The target is a VOC domain-containing protein from Actinomycetota.

Target sequence: MEIKGIVWVGTATDRYDEAVAFFRDVLGLDVFHESPNLTVLRTGSGEWVEVFGPGHEHFGEFDRGPVVEFLVDDVPAARAELEARGVAFLHEDHSWNGYTWAHFRGPDGNIYGITSGPYRGGEAA

Starting minibinder sequence: GSLDFSAFKDDPKEAQRLKNIMLKHNIELTGSERNLLSRHSPKEALAILGSIVRHHLEEQRRRRESQ

All structures and outcomes here are computed predictions, and none has been measured in an experiment.

What does G31V/E44L do to the starting binder, our first template? G31, in helix 2, hydrogen-bonds through its backbone to target Y99. E44, in helix 3, rests against target L38 and hydrogen-bonds to H56.

Result: The modelled interaction gets much weaker. V31 meets target Y119, R120 and G121, and L44 keeps the packing, but both hydrogen bonds disappear. Either loss could matter.

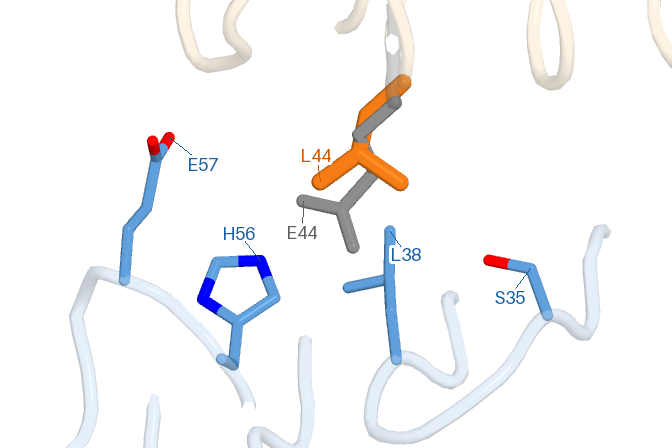
E44L beside target L38, H56 and E57, with the old side chain gray, the new one orange and target residues blue. Each close-up shows one of several predicted models, with close polar atoms joined by dashes; some don't hold up in repeat predictions, and the text doesn't count them.

What about R34M alone? The binder's R34, in helix 2, lies against target W96.

Result: This mutant comes out ahead in the prediction and becomes the template. M34 contacts target N97 and Y99, and binder S2 gains a backbone hydrogen bond to N97. Flexible, uncharged methionine probably suits this aromatic patch better than arginine.

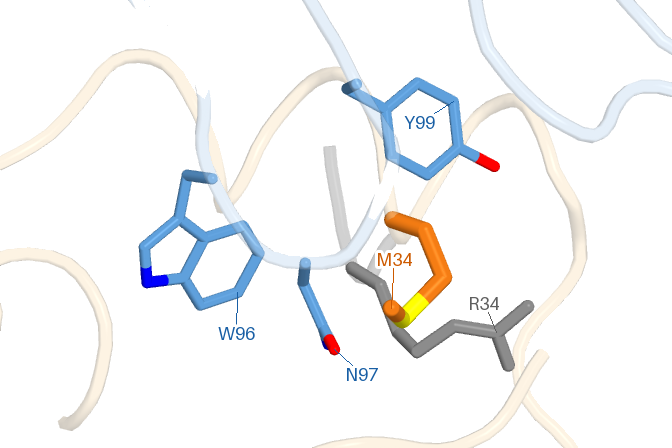
R34M with target W96, N97 and Y99.

How does G31I/A47Y/H55M fare? The G31 backbone bonds to target Y99 and E123. In helix 3, A47 grazes target H33, while H55 contacts target F32 and bonds to its backbone.

Result: Binding is far less likely, by the model. Those hydrogen bonds vanish, I31 and Y47 make only glancing contacts, and M55 stays against F32. A second setback involving a branched residue at 31 suggests that glycine fits better there.

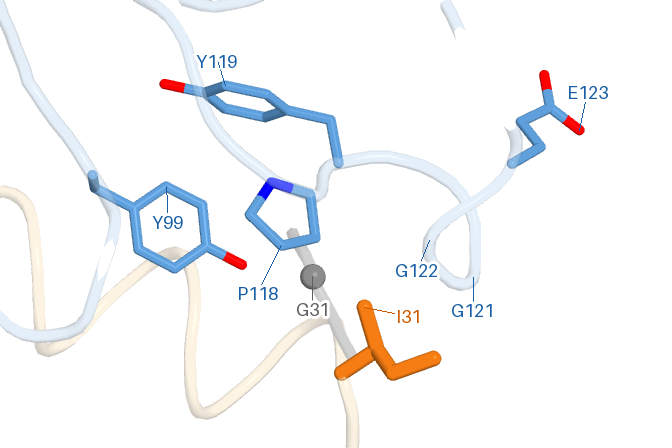
G31I among target Y99, P118, Y119 and E123.

What happens with S32W/H40R? Binder S32, in helix 2, hydrogen-bonds to target W48 through backbone and side chain. Loop residue H40 touches target L38 and bonds to E50.

Result: The prediction hardly moves, so the template stays. W32 keeps the backbone bond and spreads over target V7, G46, E47, W48 and Y119, while R40 forms a salt bridge with E50. These gains may simply offset the contacts given up.

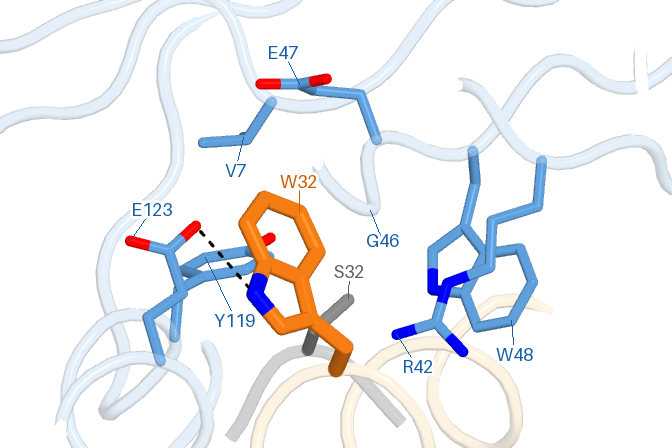
S32W with target V7, G46, E47, W48 and Y119.

Does L23E/N26G make a difference? Neither the binder's L23, in helix 1, nor N26, in the following loop, has a lasting contact with the target.

Result: The modelled interaction is essentially unchanged, and neither replacement is kept. The new residues also stay off the interface, which likely explains it.

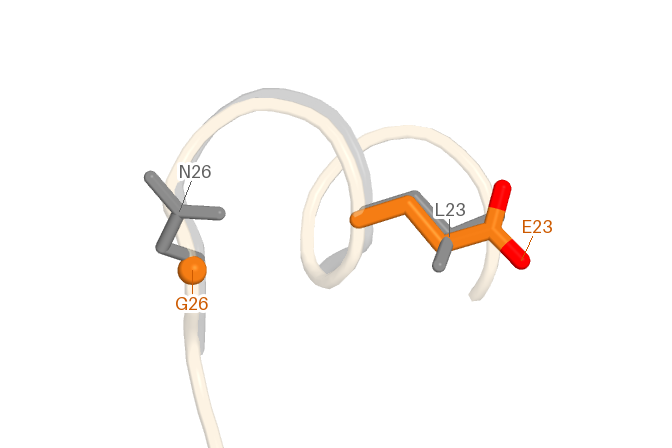
L23E and N26G, with no target residue near enough to draw.

What follows from S2P/S32L/I52V? The binder's S2 backbone bonds to target N97, S32 bonds twice to target W48, and I52, in helix 3, leans on target F32.

Result: The modelled interaction gets stronger, and all three carry forward. L32 keeps the backbone bond and reaches target V7, G46 and A124, P2 only brushes N97, and V52 still meets F32. Binder E28 gains a salt bridge to target R120, and binder R39 adds contacts with target W101 and T115. The benefit cannot be assigned to one replacement.

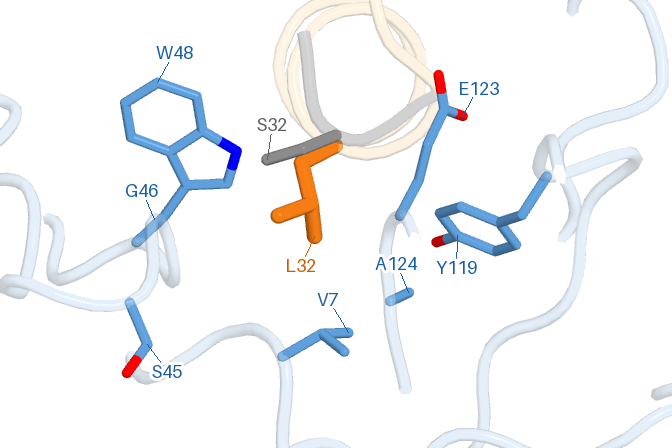
S32L near target V7, G46, W48 and A124.

How about L32N/E33V, both in helix 2? L32 sits against target V7, G46 and A124, while E33 skims target W48.

Result: The mutant falls far behind in the prediction. N32 bonds to target G46 and W48, and V33 remains marginal, but binder E28 loses its salt bridge, and binder G31 and N35 lose bonds to target E123 and T115. Those indirect losses may outweigh the new contacts.

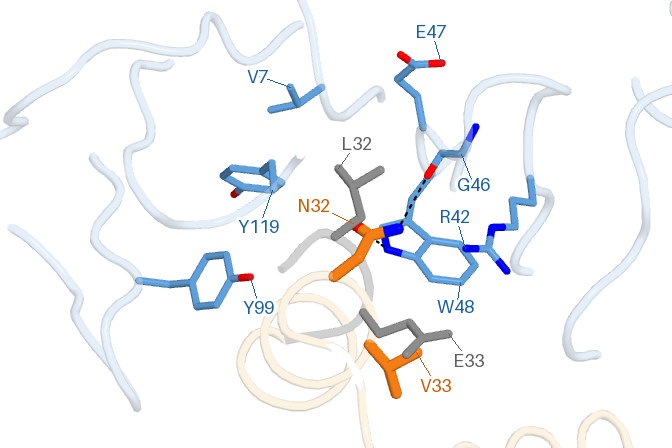
L32N and E33V around target V7, G46 and W48.

What does L36A do? The binder's L36, midway along helix 2, nestles against target V40, W48 and E50.

Result: This replacement is expected to hurt. Alanine reaches only W48, and binder L32 loses its backbone bond to that residue. Leucine's length seems necessary to fill this partly hydrophobic spot.

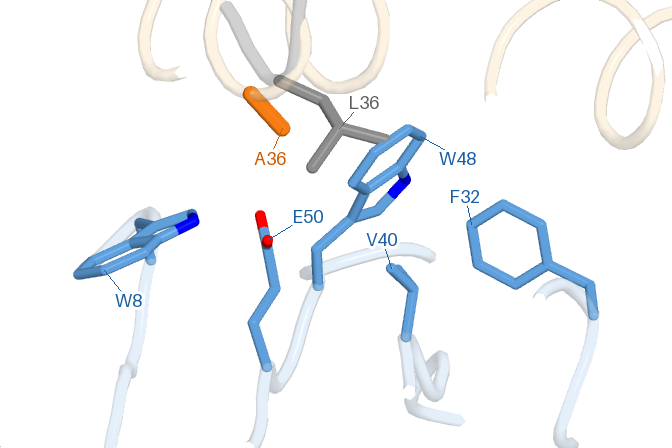
L36A facing target V40, W48 and E50.

And A7E/L32S? A7, in the binder's opening loop, has no regular partner. L32, which touches target V7, G46 and A124, returns to serine.

Result: The model finds this mutant more likely to bind, making it the template. E7 lies against target W96 and hydrogen-bonds to it, and S32 restores the second bond to target W48. Either could help, so leucine need not have driven the earlier gain.

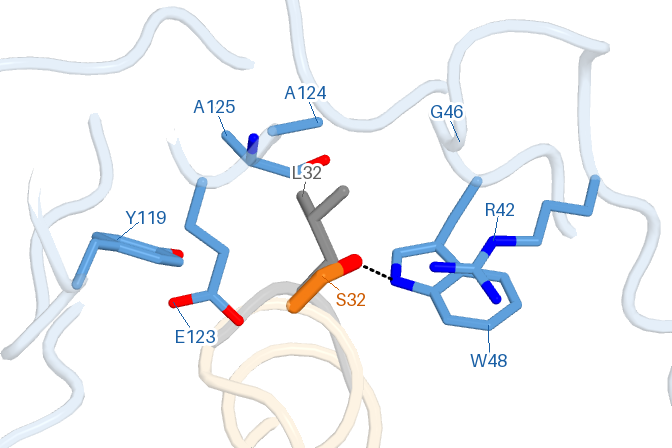
L32S beside target G46, W48 and A124.

What is the effect of M34L/S38R in helix 2? M34 spans target W96, N97 and Y99, while S38 touches W96 and makes a backbone hydrogen bond to target W101.

Result: The predicted interaction weakens. L34 retains only Y99, and R38 contacts W96 and Y99 without the W101 bond. Neighbouring binder residues L37 and R39 lose contacts too, perhaps because the bulkier arginine shifts the helix.

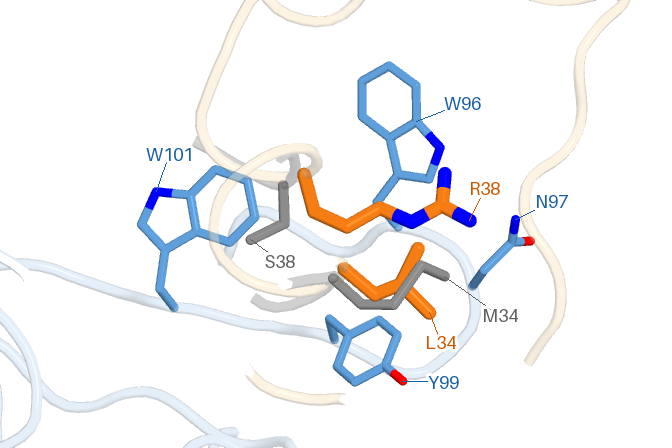
M34L and S38R with target W96, N97, Y99 and W101.

Where does S38V/E44V lead? The binder's S38 contacts target W96 and W101, and its E44 touches target L38 and bonds to H56.

Result: The pair is expected to hurt badly. V38 meets target W96, Y99 and W101 but gives up the backbone bond, V44 scarcely reaches the target, and binder R39 loses W101 and T115. Valine may be too bulky at 38, too short at 44, or both.

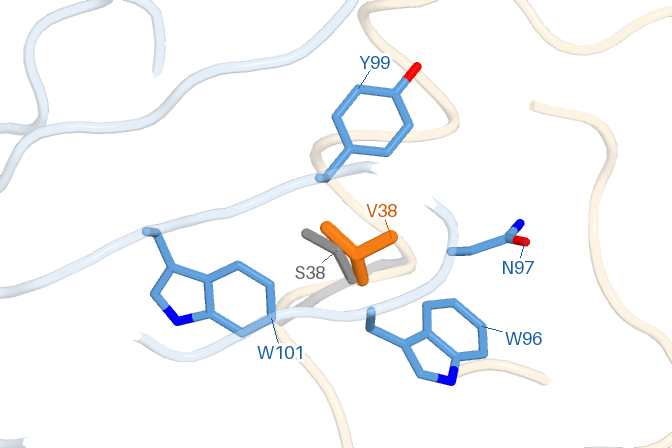
S38V among target W96, Y99 and W101.

How does the model treat L36V/R39Y? L36 rests on target V40, W48 and E50. R39, also in helix 2, lies against target W8 and W101, bonds to H58 and T115, and forms a salt bridge with E69.

Result: It predicts a weaker interaction. V36, like alanine before it, reaches only W48. Y39 preserves the tryptophan contacts but cannot pair charges with E69. Both losses plausibly contribute.

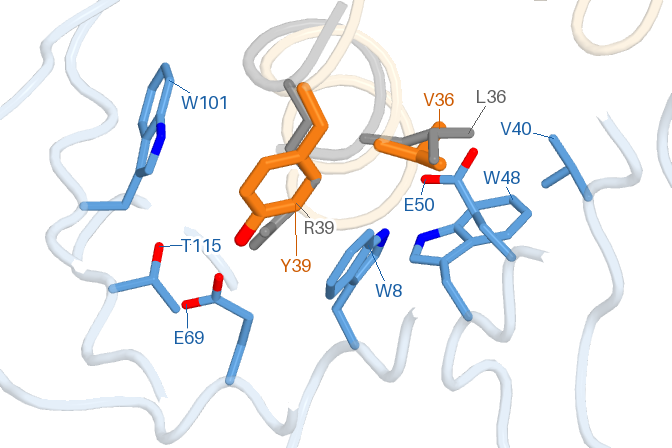
L36V and R39Y with target W8, V40, W48, E69 and W101.

What comes of D4W/T30V, both in binder loops? D4 has only a faint contact with target N97, as does T30 with target E123.

Result: Predicted binding becomes much less likely. W4 settles against N97 and V30 stays peripheral, while binder S32 and S38 lose hydrogen bonds to target W48 and W101. The local contacts do not explain so large a drop.

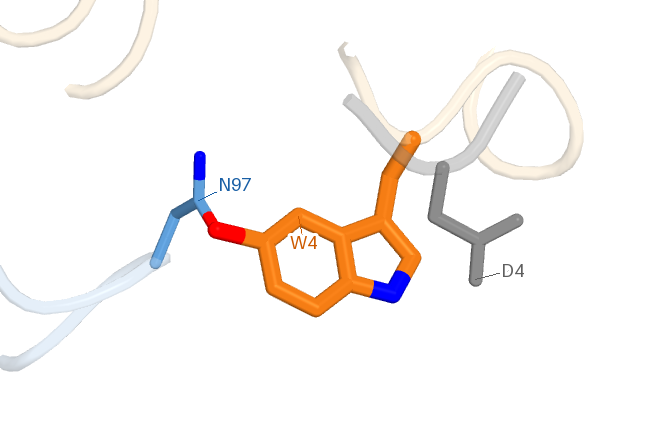
D4W next to target N97.

What if two side chains shrink, with N35G/H55S? N35, in helix 2, contacts target Y99 and Y119 and hydrogen-bonds to T115 and Y119. Binder H55 lies on target F32.

Result: The mutant moves ahead in the prediction and is the new template. G35 hardly touches the tyrosines and S55 keeps F32, but binder G31 and S38 now engage target Y99, and binder G1 bonds to target N97. Less bulk may let helix 2 seat better, though neither replacement is tested alone.

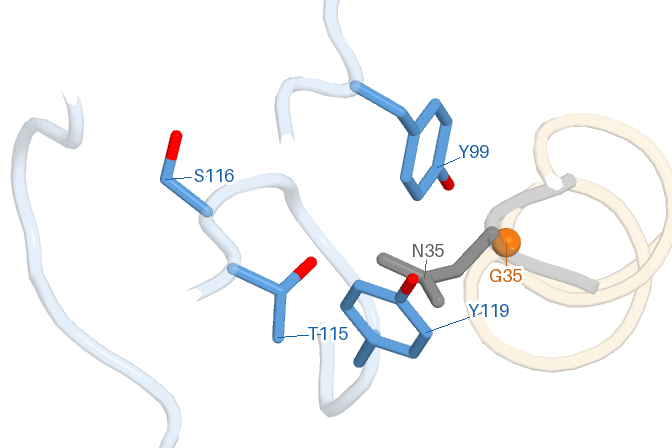
N35G near target Y99, T115 and Y119.

How does E7V/E33Y compare? Binder E7 hydrogen-bonds to target W96, and binder E33 lightly brushes target R42 and W48.

Result: By the model, binding is less likely. Y33 adds contacts with target F32, R42 and W48, but V7 loses the W96 bond and binder S32 loses its side-chain bond to W48. The tyrosine may gain its contacts at its neighbour's expense.

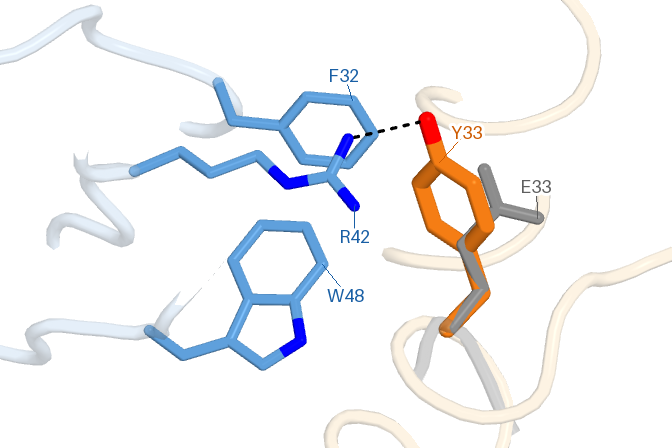
E33Y with target F32, R42 and W48.

What about E7I/A47Q? This again replaces the glutamate bonded to target W96, along with an alanine at the edge of target H33.

Result: The prediction comes out about level, leaving the template in place. I7 only grazes W96, and Q47 skims target H33 and S35. The E7 hydrogen bond therefore looks dispensable, which casts some suspicion on E33Y in the previous mutant.

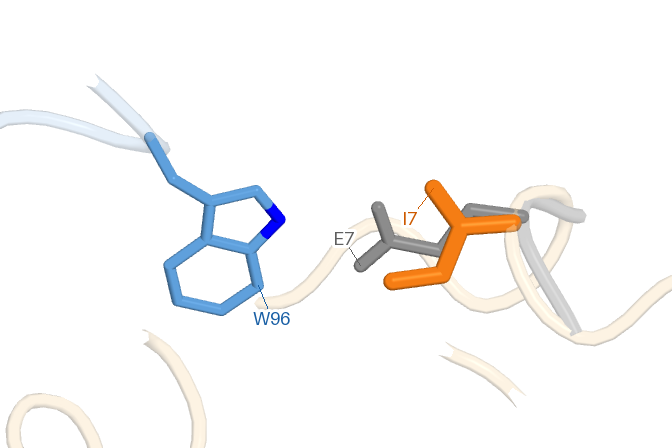
E7I beside target W96.

What does S32D/E44Y/S51T bring? Binder S32 bonds twice to target W48. In helix 3, E44 bonds to target H56, while S51 touches target F32 and bonds to H33.

Result: The computed interaction is far weaker. D32 trades W48 for target F32 and a salt bridge with R42, Y44 bonds to the backbone of target P36 instead of H56, and T51 touches H33 without bonding. The binder's first two residues also release target N97, suggesting that the whole binder shifts.

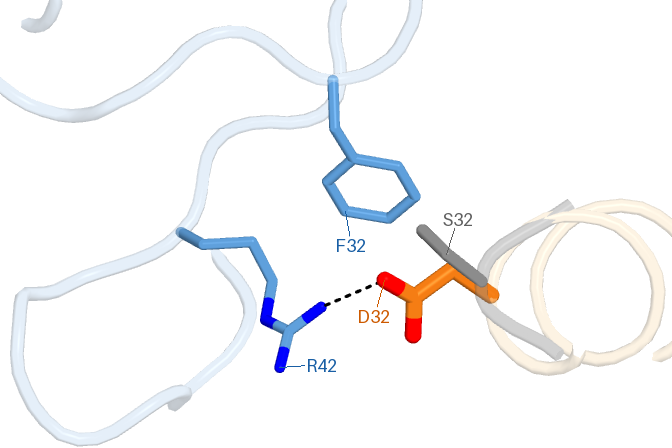
S32D near target F32 and R42, with the old binder laid onto the new pose.

The best design is the template produced by N35G/H55S, which differs from the start by S2P/A7E/R34M/N35G/I52V/H55S. It comes out far ahead of the start in the prediction, with a confidently modelled interface.

Final sequence: GPLDFSEFKDDPKEAQRLKNIMLKHNIELTGSEMGLLSRHSPKEALAILGSVVRSHLEEQRRRRESQ

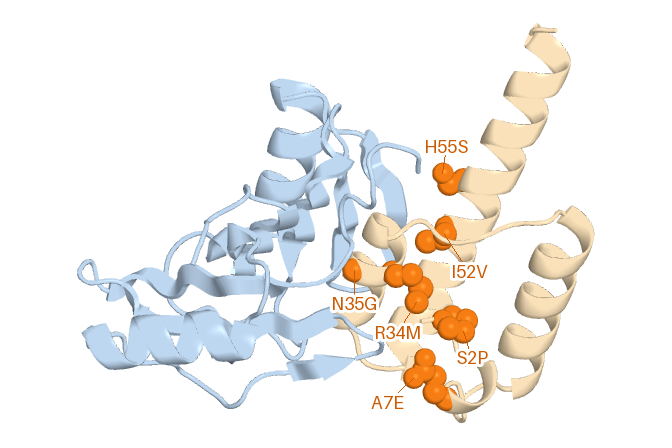
The final complex, with the target pale blue, the binder pale orange and side chains that differ from the start as orange spheres.

The predictions favor an interface centred on binder helix 2. They support serine at 32 to hydrogen-bond with target W48, leucine at 36 to reach target V40, and arginine at 39 to pair with target E69. Against the target's aromatic W96, Y99, W101 and Y119, they prefer flexible methionine at binder position 34 and small residues at 31, 35 and 38. In helix 3, they favor E44 bonded to target H56, with I48, S51, V52 and S55 covering target F32 and H33. The binder's opening loop adds contacts with target W96 and N97.

The model argues against shortening binder L36. Less certainly, since these replacements come in combinations, it disfavors branched residues at 31, asparagine or aspartate at 32, tyrosine at 33 or 39, larger residues at 38, the D4W/T30V pair, and giving up glutamate at 44.